Designing a nanobody against the copper resistance protein CopC

The target is CopC from Neokomagataea: MRTKIAILAASFVALSAAPSVQAHAKLLTETPAINASGTAPAQITLNFSEKLVPAFSRVMLKMVSMPGMDMPTPQDVTVKSSVSADGKSLVAVPAEALDAGKYVVEYRAVSVDTHTVKGTYMFTVQ

The starting binder is a nanobody of 113 residues: QVQLVESGGGLVQPGRSLRLSCAASGYLTLNRNVAWYRQAPGKQRELVASIFKSGTLAYADSVKGRFTISRDNGKNTVYLQMNSLKPEDTAVYYCNVRSRGYWGQGTQVTVSS

The two are predicted to dock like this:
Amino acid sequence: MRTKIAILAASFVALSAAPSVQAHAKLLTETPAINASGTAPAQITLNFSEKLVPAFSRVMLKMVSMPGMDMPTPQDVTVKSSVSADGKSLVAVPAEALDAGKYVVEYRAVSVDTHTVKGTYMFTVQ
Amino acid sequence: QVQLVESGGGLVQPGRSLRLSCAASGYLTLNRNVAWYRQAPGKQRELVASIFKSGTLAYADSVKGRFTISRDNGKNTVYLQMNSLKPEDTAVYYCNVRSRGYWGQGTQVTVSS
């Protein structure tokens, strides 16, 4: 009368095989952090849950305001985007030191599983 | 060695105009983010006008409508047209490439009766 206990163990194995959580690259951390305010960063780093395809993954940066100035349109900030050696980070290095202002980070991350994640967030340089 | 050279300052009466020029020497091109700053005696240097590589213009509220920043890429020169000058515009004016590396020596503007 002990054959019925083995059936419950098979049920847990089926739940552990839900790999759909692994289907997307997720942004895990970023520096500067979302809505952070501080000194000008030397680079912007976005860390993802999966390895990225460098050719299709990029970061763009725009300045959206300057203190005390009337600035009618966001301004593209030239950055060099790259994927880290471990494949899990997007790194953007500004061509010139960032001025004080508010910036929007726009990113596109394509995982090796071919899924695309896009997003935006802001940080402030004082 | 790269230098920024401002010119066109002087002594003028209130309500008059001046045009400042900023020329770069050496290999530096001014087809980039460039700004005019000013510093009055006993005050901190303040941003006056910016021209972005895109051609977008930004102005401080105190000069908007009176000052115009422009660029001539053919002459590698940035200008500041200053109209309706007021005594409070009296300062040394500097152009700056917005990366931290290069400032000029400045040009004096004095607005006095």

Residues are numbered sequentially along each chain, not by an antibody scheme. Nothing here is tested at the bench: all structures and effects on binding are a model's predictions.

The site consists mostly of loops. One stretch of the target, from Met66 to Gln75, is rich in methionine, and another carries the acidic Glu96 and Asp99. On the first, the binder's CDR2 lays Phe52 against Met66, Met71 and Gln75, hydrogen-bonds to Gln75 through Ser54 and Thr56, and pairs its backbone with that of Asp70. From the framework, Leu47 touches Met69 and Lys64 forms a salt bridge with Asp70. The acidic stretch meets the binder's Arg32 in CDR1, and Arg98 and Ser99 in CDR3. Each round is compared with the best design so far, called the reference.

Round 1 makes p.Arg98Phe + p.Ser99Arg in CDR3, and the predicted effect is negative. In the reference, Arg98 forms a salt bridge with the target's Asp99, and Ser99 rests against its Glu96. The variant cannot be placed reliably, so its contacts are unknown. An aromatic ring may suit this polar patch poorly, or arginine may be too long for the serine's place. Neither substitution is kept.

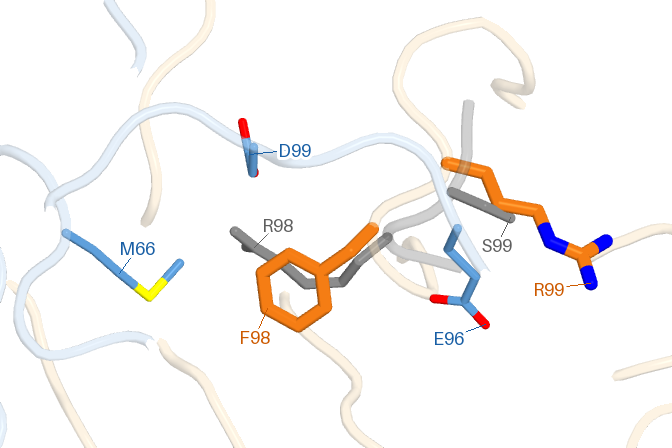
The substitutions p.Arg98Phe + p.Ser99Arg, with old side chains in gray, new ones in orange, and target Met66, Glu96 and Asp99 in blue. Each close-up shows one of several predicted models, with close polar atoms joined by dashes; the description keeps to bonds found in a majority of the models.

Round 2, p.Leu28Ile + p.Ser54Asn, gives a poorer predicted binder and is dropped. Leu28 in CDR1 has no lasting contact with the target, whereas Ser54 hydrogen-bonds to the target's Gln75. Disturbing that bond with a larger side chain is a plausible cause, but there is no dependable model of the new complex to confirm it.

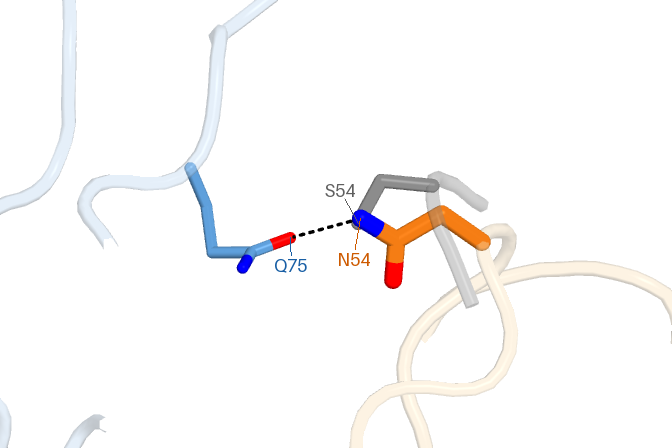
The substitution p.Ser54Asn beside target Gln75.

In round 3, p.Ser50Asp + p.Ser99Glu has a strongly negative predicted effect. Ser50 in CDR2 grazes the target's Met66 and Met69, and Ser99 lies against its Glu96. The variant's position is uncertain, but either change could be costly: one puts a charge beside hydrophobic side chains, and the other brings like charges together. The starting design remains the reference.

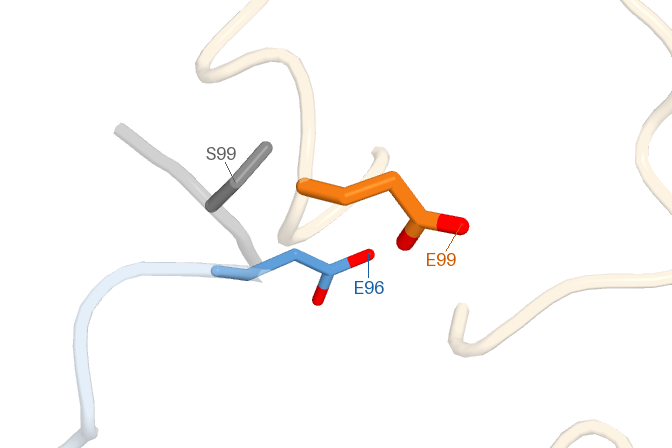
The substitution p.Ser99Glu beside target Glu96.

Round 4 brings p.Thr29Ser + p.Ser50Asn, and the result is a better predicted binder. Position 29 in CDR1 makes no consistent contact before or after. At position 50, serine only brushes the target's methionines, while the longer, still uncharged asparagine settles against Met66. That added reach is the likelier explanation, though this round cannot separate the substitutions. Both enter the new reference.

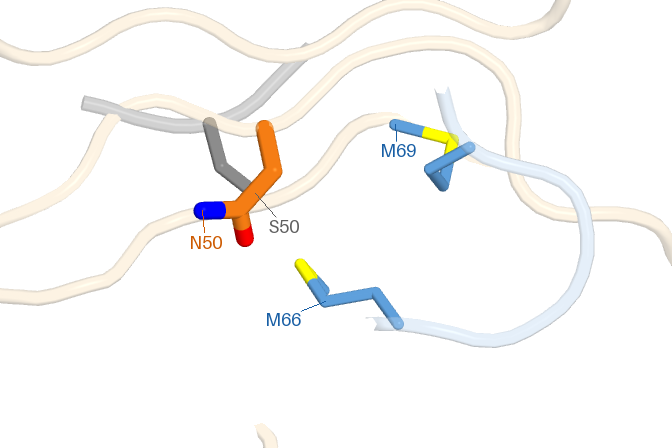
The substitution p.Ser50Asn with target Met66 and Met69.

Round 5, p.Asn50Ser + p.Arg98Ser, leaves predicted binding about the same. Position 50 returns to a glancing touch on the methionines. Arg98, which in this reference simply leans on the target's Asp99, gives way to a serine that contacts Ala97 and hydrogen-bonds to its backbone. Elsewhere, the binder's Tyr37 gains a hydrogen bond to Asp99, its Leu47 reaches Met66, and its Val97 meets Glu96. Gains and losses may cancel, and the reference stands.

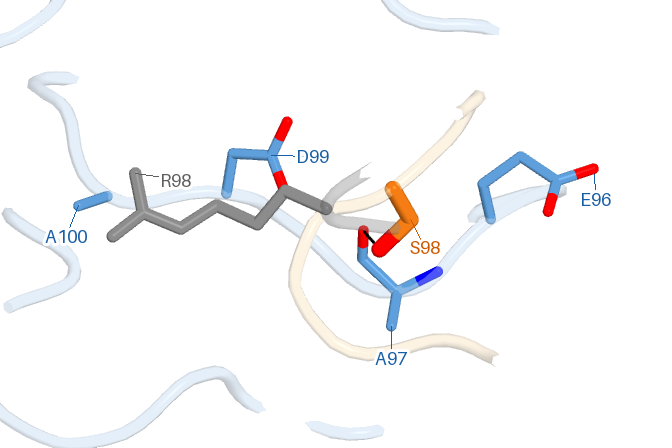
The substitution p.Arg98Ser with target Glu96, Ala97, Asp99 and Ala100.

For p.Leu57Ser + p.Ser99Asn in round 6, the predicted effect is neutral. Either residue at position 57 only skims the target's Asp70 and Pro72. Ser99 touches and hydrogen-bonds to the target's Glu96, whereas Asn99 sits against Ala97, bonding to its backbone and to Asp99. One set of polar contacts seems to be worth about as much as the other, and the pair is not carried forward.

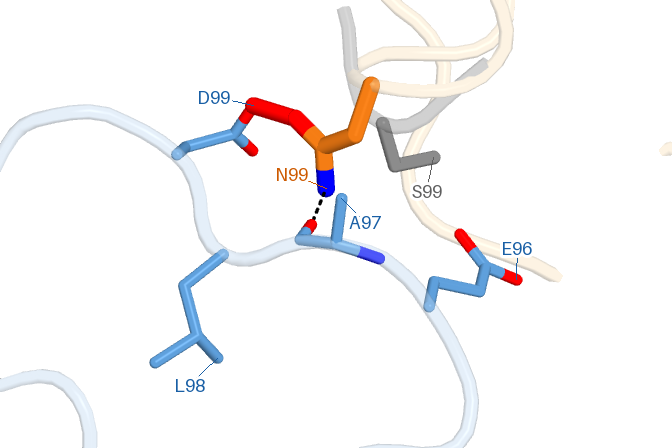
The substitution p.Ser99Asn with target Glu96, Ala97, Leu98 and Asp99.

Round 7 tries p.Phe52Met + p.Arg100Leu and yields a far poorer predicted binder, which is discarded. The reference's Phe52 nestles among the target's Met63, Met66, Met71 and Gln75, while Arg100 in CDR3 has no stable partner. No trustworthy arrangement emerges for the variant. Methionine side chains pack favorably against aromatic rings, so losing the ring is the main suspect, although the change at 100 may contribute.

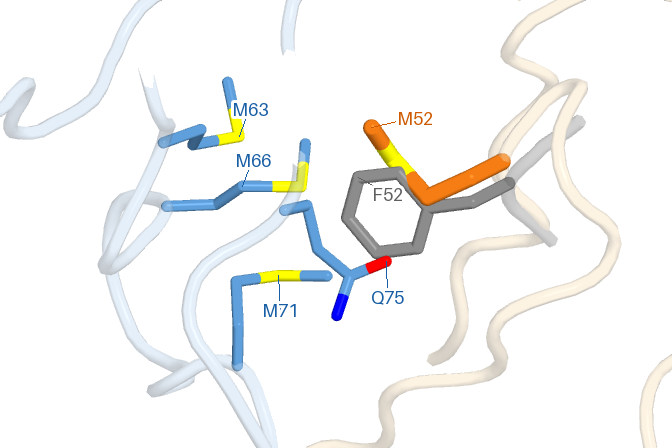
The substitution p.Phe52Met with target Met63, Met66, Met71 and Gln75.

In round 8, p.Thr56Asp + p.Tyr59Arg has a positive predicted effect. Asp56 keeps threonine's packing and hydrogen bond with the target's Gln75, but touches Thr73 in place of Pro72. Position 59 retains its bond to the target's Asp70, which runs between backbones and needs no particular side chain. The binder's Ala58 also regains a contact with Met71 seen in the starting design. CDR2 may be seated more snugly, though neither substitution can be credited alone. This variant becomes the reference.

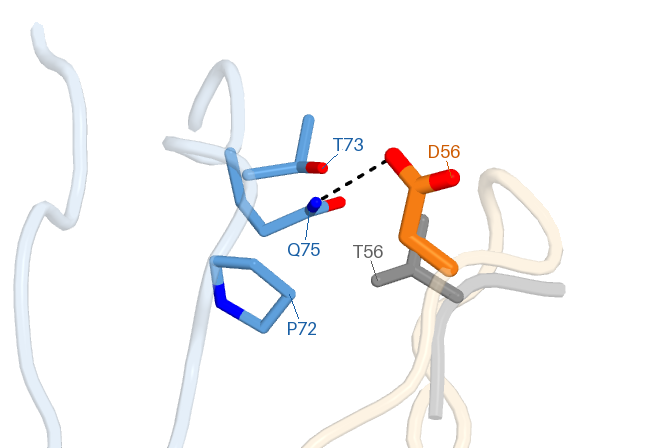
The substitution p.Thr56Asp with target Pro72, Thr73 and Gln75.

Round 9 makes p.Leu57Thr + p.Ala58Val, and the predicted effect is strongly negative. Val58 touches the target's Met69 and Met71 as alanine does, and Thr57 gives up only faint contacts. The larger losses are among their neighbors: Asp56 leaves the target's Thr73, Arg59 loses its backbone bond to Asp70, and Lys64 no longer packs against that aspartate. Adjacent beta-branched residues may push this strand out of position. The pair is rejected.

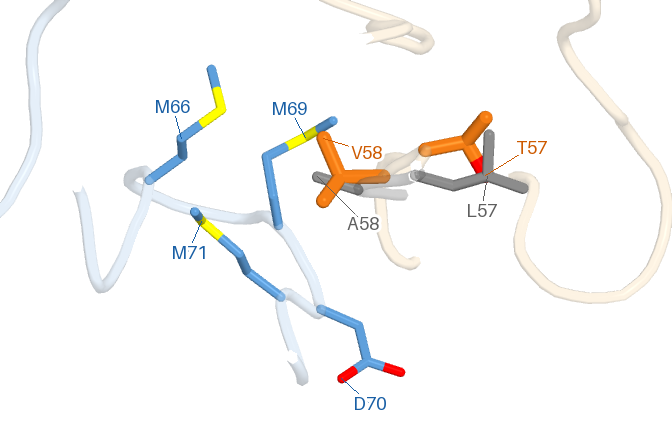
The substitutions p.Leu57Thr + p.Ala58Val with target Met66, Met69, Asp70 and Met71.

Round 10, p.Asp56Gln + p.Arg59Lys, produces a poorer predicted binder. Lys59 preserves the backbone bond to the target's Asp70. Gln56 still touches the target's Gln75, but loses both the hydrogen bond to it and the contact with Thr73. Since threonine and aspartate each make that bond, glutamine may be too long to line up. The reference is unchanged.

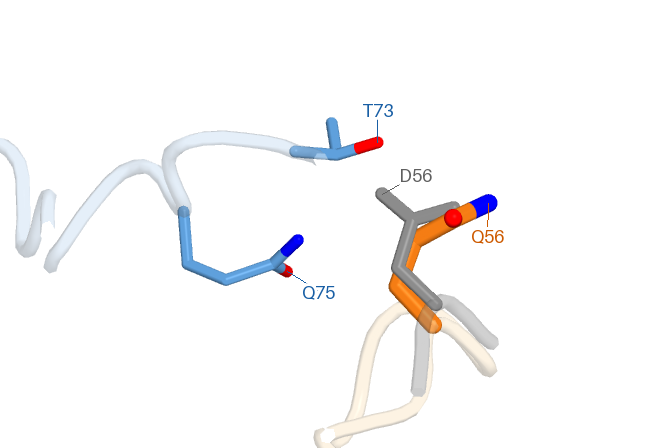
The substitution p.Asp56Gln with target Thr73 and Gln75.

Round 11 tests p.Phe52Trp alone, with a negative predicted effect. Tryptophan holds on to the target's Met66, Met71 and Gln75 but misses Met63, and the binder's Asn50 comes away from Met66. Being aromatic is apparently not enough, as the larger ring seems to fit less well and to disturb its neighbor. Phe52 stays.

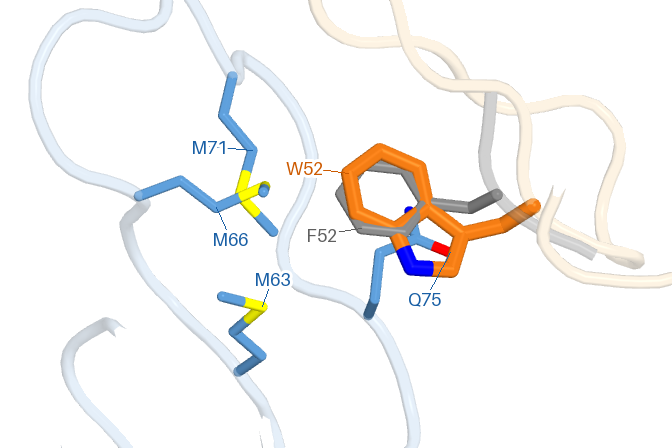
The substitution p.Phe52Trp with target Met63, Met66, Met71 and Gln75.

With p.Phe52Gln + p.Leu57Val, round 12 gives a far poorer predicted binder. Leu57 lies only at the fringe of the target's Asp70, Met71 and Pro72, whereas Phe52 is central to the methionine cluster. The model cannot settle on a complex for the variant. A polar amide is probably a poor stand-in for the ring, though branching at 57 could also hurt. Neither change is retained.

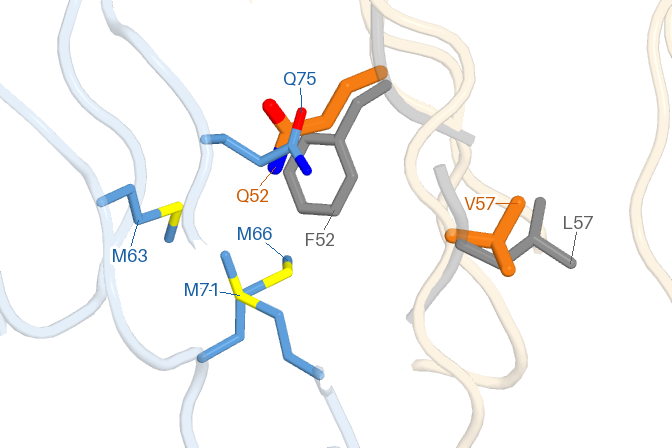
The substitutions p.Phe52Gln + p.Leu57Val, laid onto the reference's pose, with target Met63, Met66, Met71 and Gln75.

Round 13 introduces p.Val34Thr in CDR1, and predicted binding is essentially unchanged. The side chains are similar in shape and neither engages the target consistently, which fits the lack of an effect. The reference keeps valine.

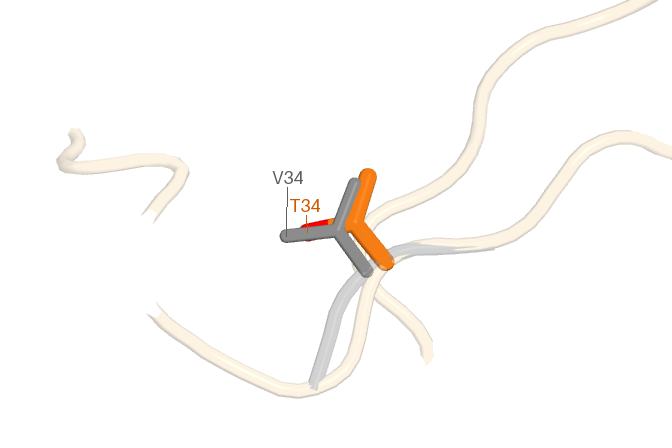
The substitution p.Val34Thr, with no target residue near enough to draw.

In round 14, p.Ala58Phe has a large negative predicted effect. Alanine's methyl group sits against the target's Met69 and Met71, and with phenylalanine there is no convincing placement of the binder. A ring would suit methionines chemically, so lack of room is the likely problem, as it may be for valine in round 9. Ala58 is kept.

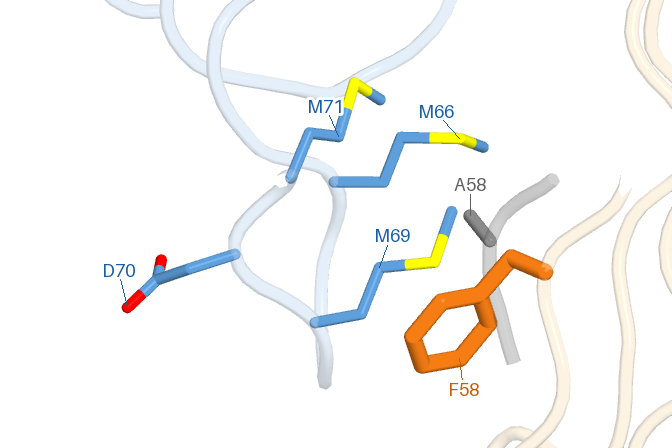
The substitution p.Ala58Phe with target Met66, Met69, Asp70 and Met71.

Round 15 makes p.Arg98Gln, and the variant is a better predicted binder. In the current reference, Arg98 both touches the target's Asp99 and forms a salt bridge with it. Glutamine keeps the contact without the charge pairing, and the binder's Asn33 gains a hydrogen bond to Asp99. Surface salt bridges often contribute little because water competes for both charges, and the shorter side chain may give Asn33 better access. Gln98 joins the reference.

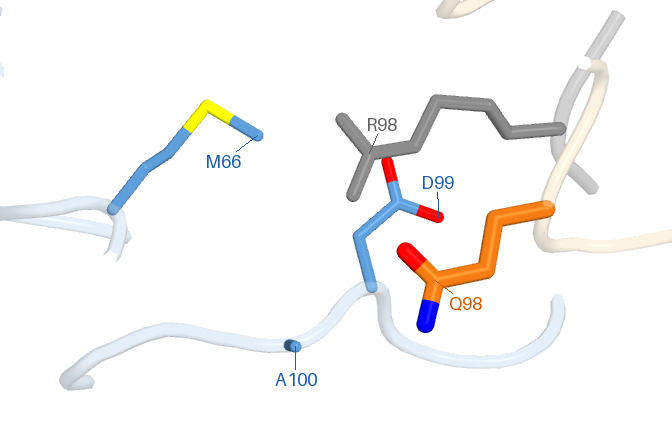
The substitution p.Arg98Gln with target Met66, Asp99 and Ala100.

Round 16 applies p.Asn50Ser by itself, and the predicted effect is strongly negative. Asparagine's packing against the target's Met66 fades to a light touch on Met66 and Met69. This isolates position 50, supporting the idea that it drives the gain in round 4 and suggesting that p.Arg98Ser masks its loss in round 5, although the surrounding sequence differs. Asn50 stays.

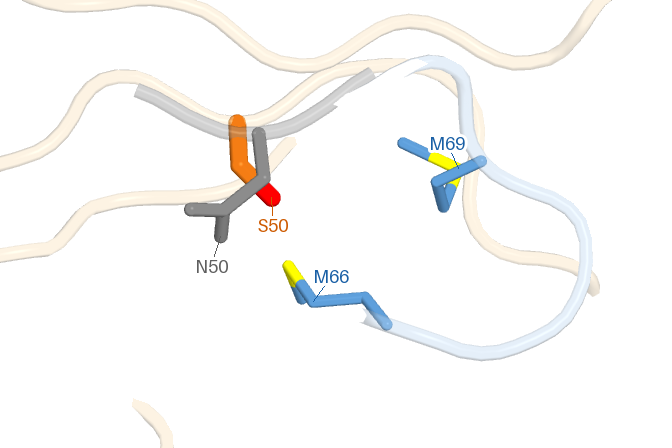
The substitution p.Asn50Ser with target Met66 and Met69.

The best design overall is the one from round 15. It carries p.Thr29Ser + p.Ser50Asn + p.Thr56Asp + p.Tyr59Arg + p.Arg98Gln and is a far better predicted binder than the start, with a confidently modelled interface.

Its sequence is: QVQLVESGGGLVQPGRSLRLSCAASGYLSLNRNVAWYRQAPGKQRELVANIFKSGDLARADSVKGRFTISRDNGKNTVYLQMNSLKPEDTAVYYCNVQSRGYWGQGTQVTVSS

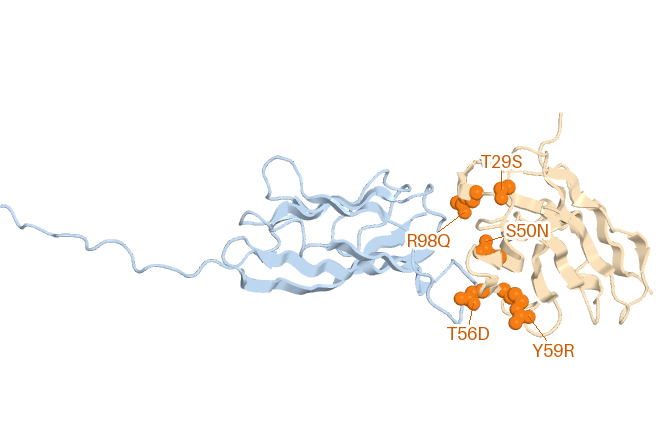
The whole final complex, with the target in pale blue, the binder in pale orange, and side chains that differ from the start as orange spheres.

Against this target, the predictions favor a CDR2 closely fitted to the methionine-rich stretch. They prefer phenylalanine at binder position 52, against Met63, Met66, Met71 and Gln75, along with asparagine at 50 to reach Met66 and a small alanine at 58 beside Met69 and Met71. Short polar side chains, Ser54 and Asp56, hydrogen-bond to the target's Gln75. The backbone of Arg59 and the charge of Lys64 hold the target's Asp70, while Leu47 covers its Met66 and Met69.

At the acidic stretch, the predictions favor neutral polar residues in CDR3: Gln98 against the target's Asp99, and serine or perhaps asparagine at 99. CDR1 supports them, with Arg32 pairing with the target's Glu96 and Asn33 bonding to its Asp99.

Single substitutions argue against tryptophan at 52, a bulky ring at 58 and serine at 50. Paired ones, less conclusively, warn against losing the ring at 52, lengthening 54 or 56, branching at 57 and 58, an acid at 50, a ring at 98, and long charged residues at 99. Overall, predicted binding benefits more from side chains of suitable size and shape than from extra bulk or an opposite charge alone.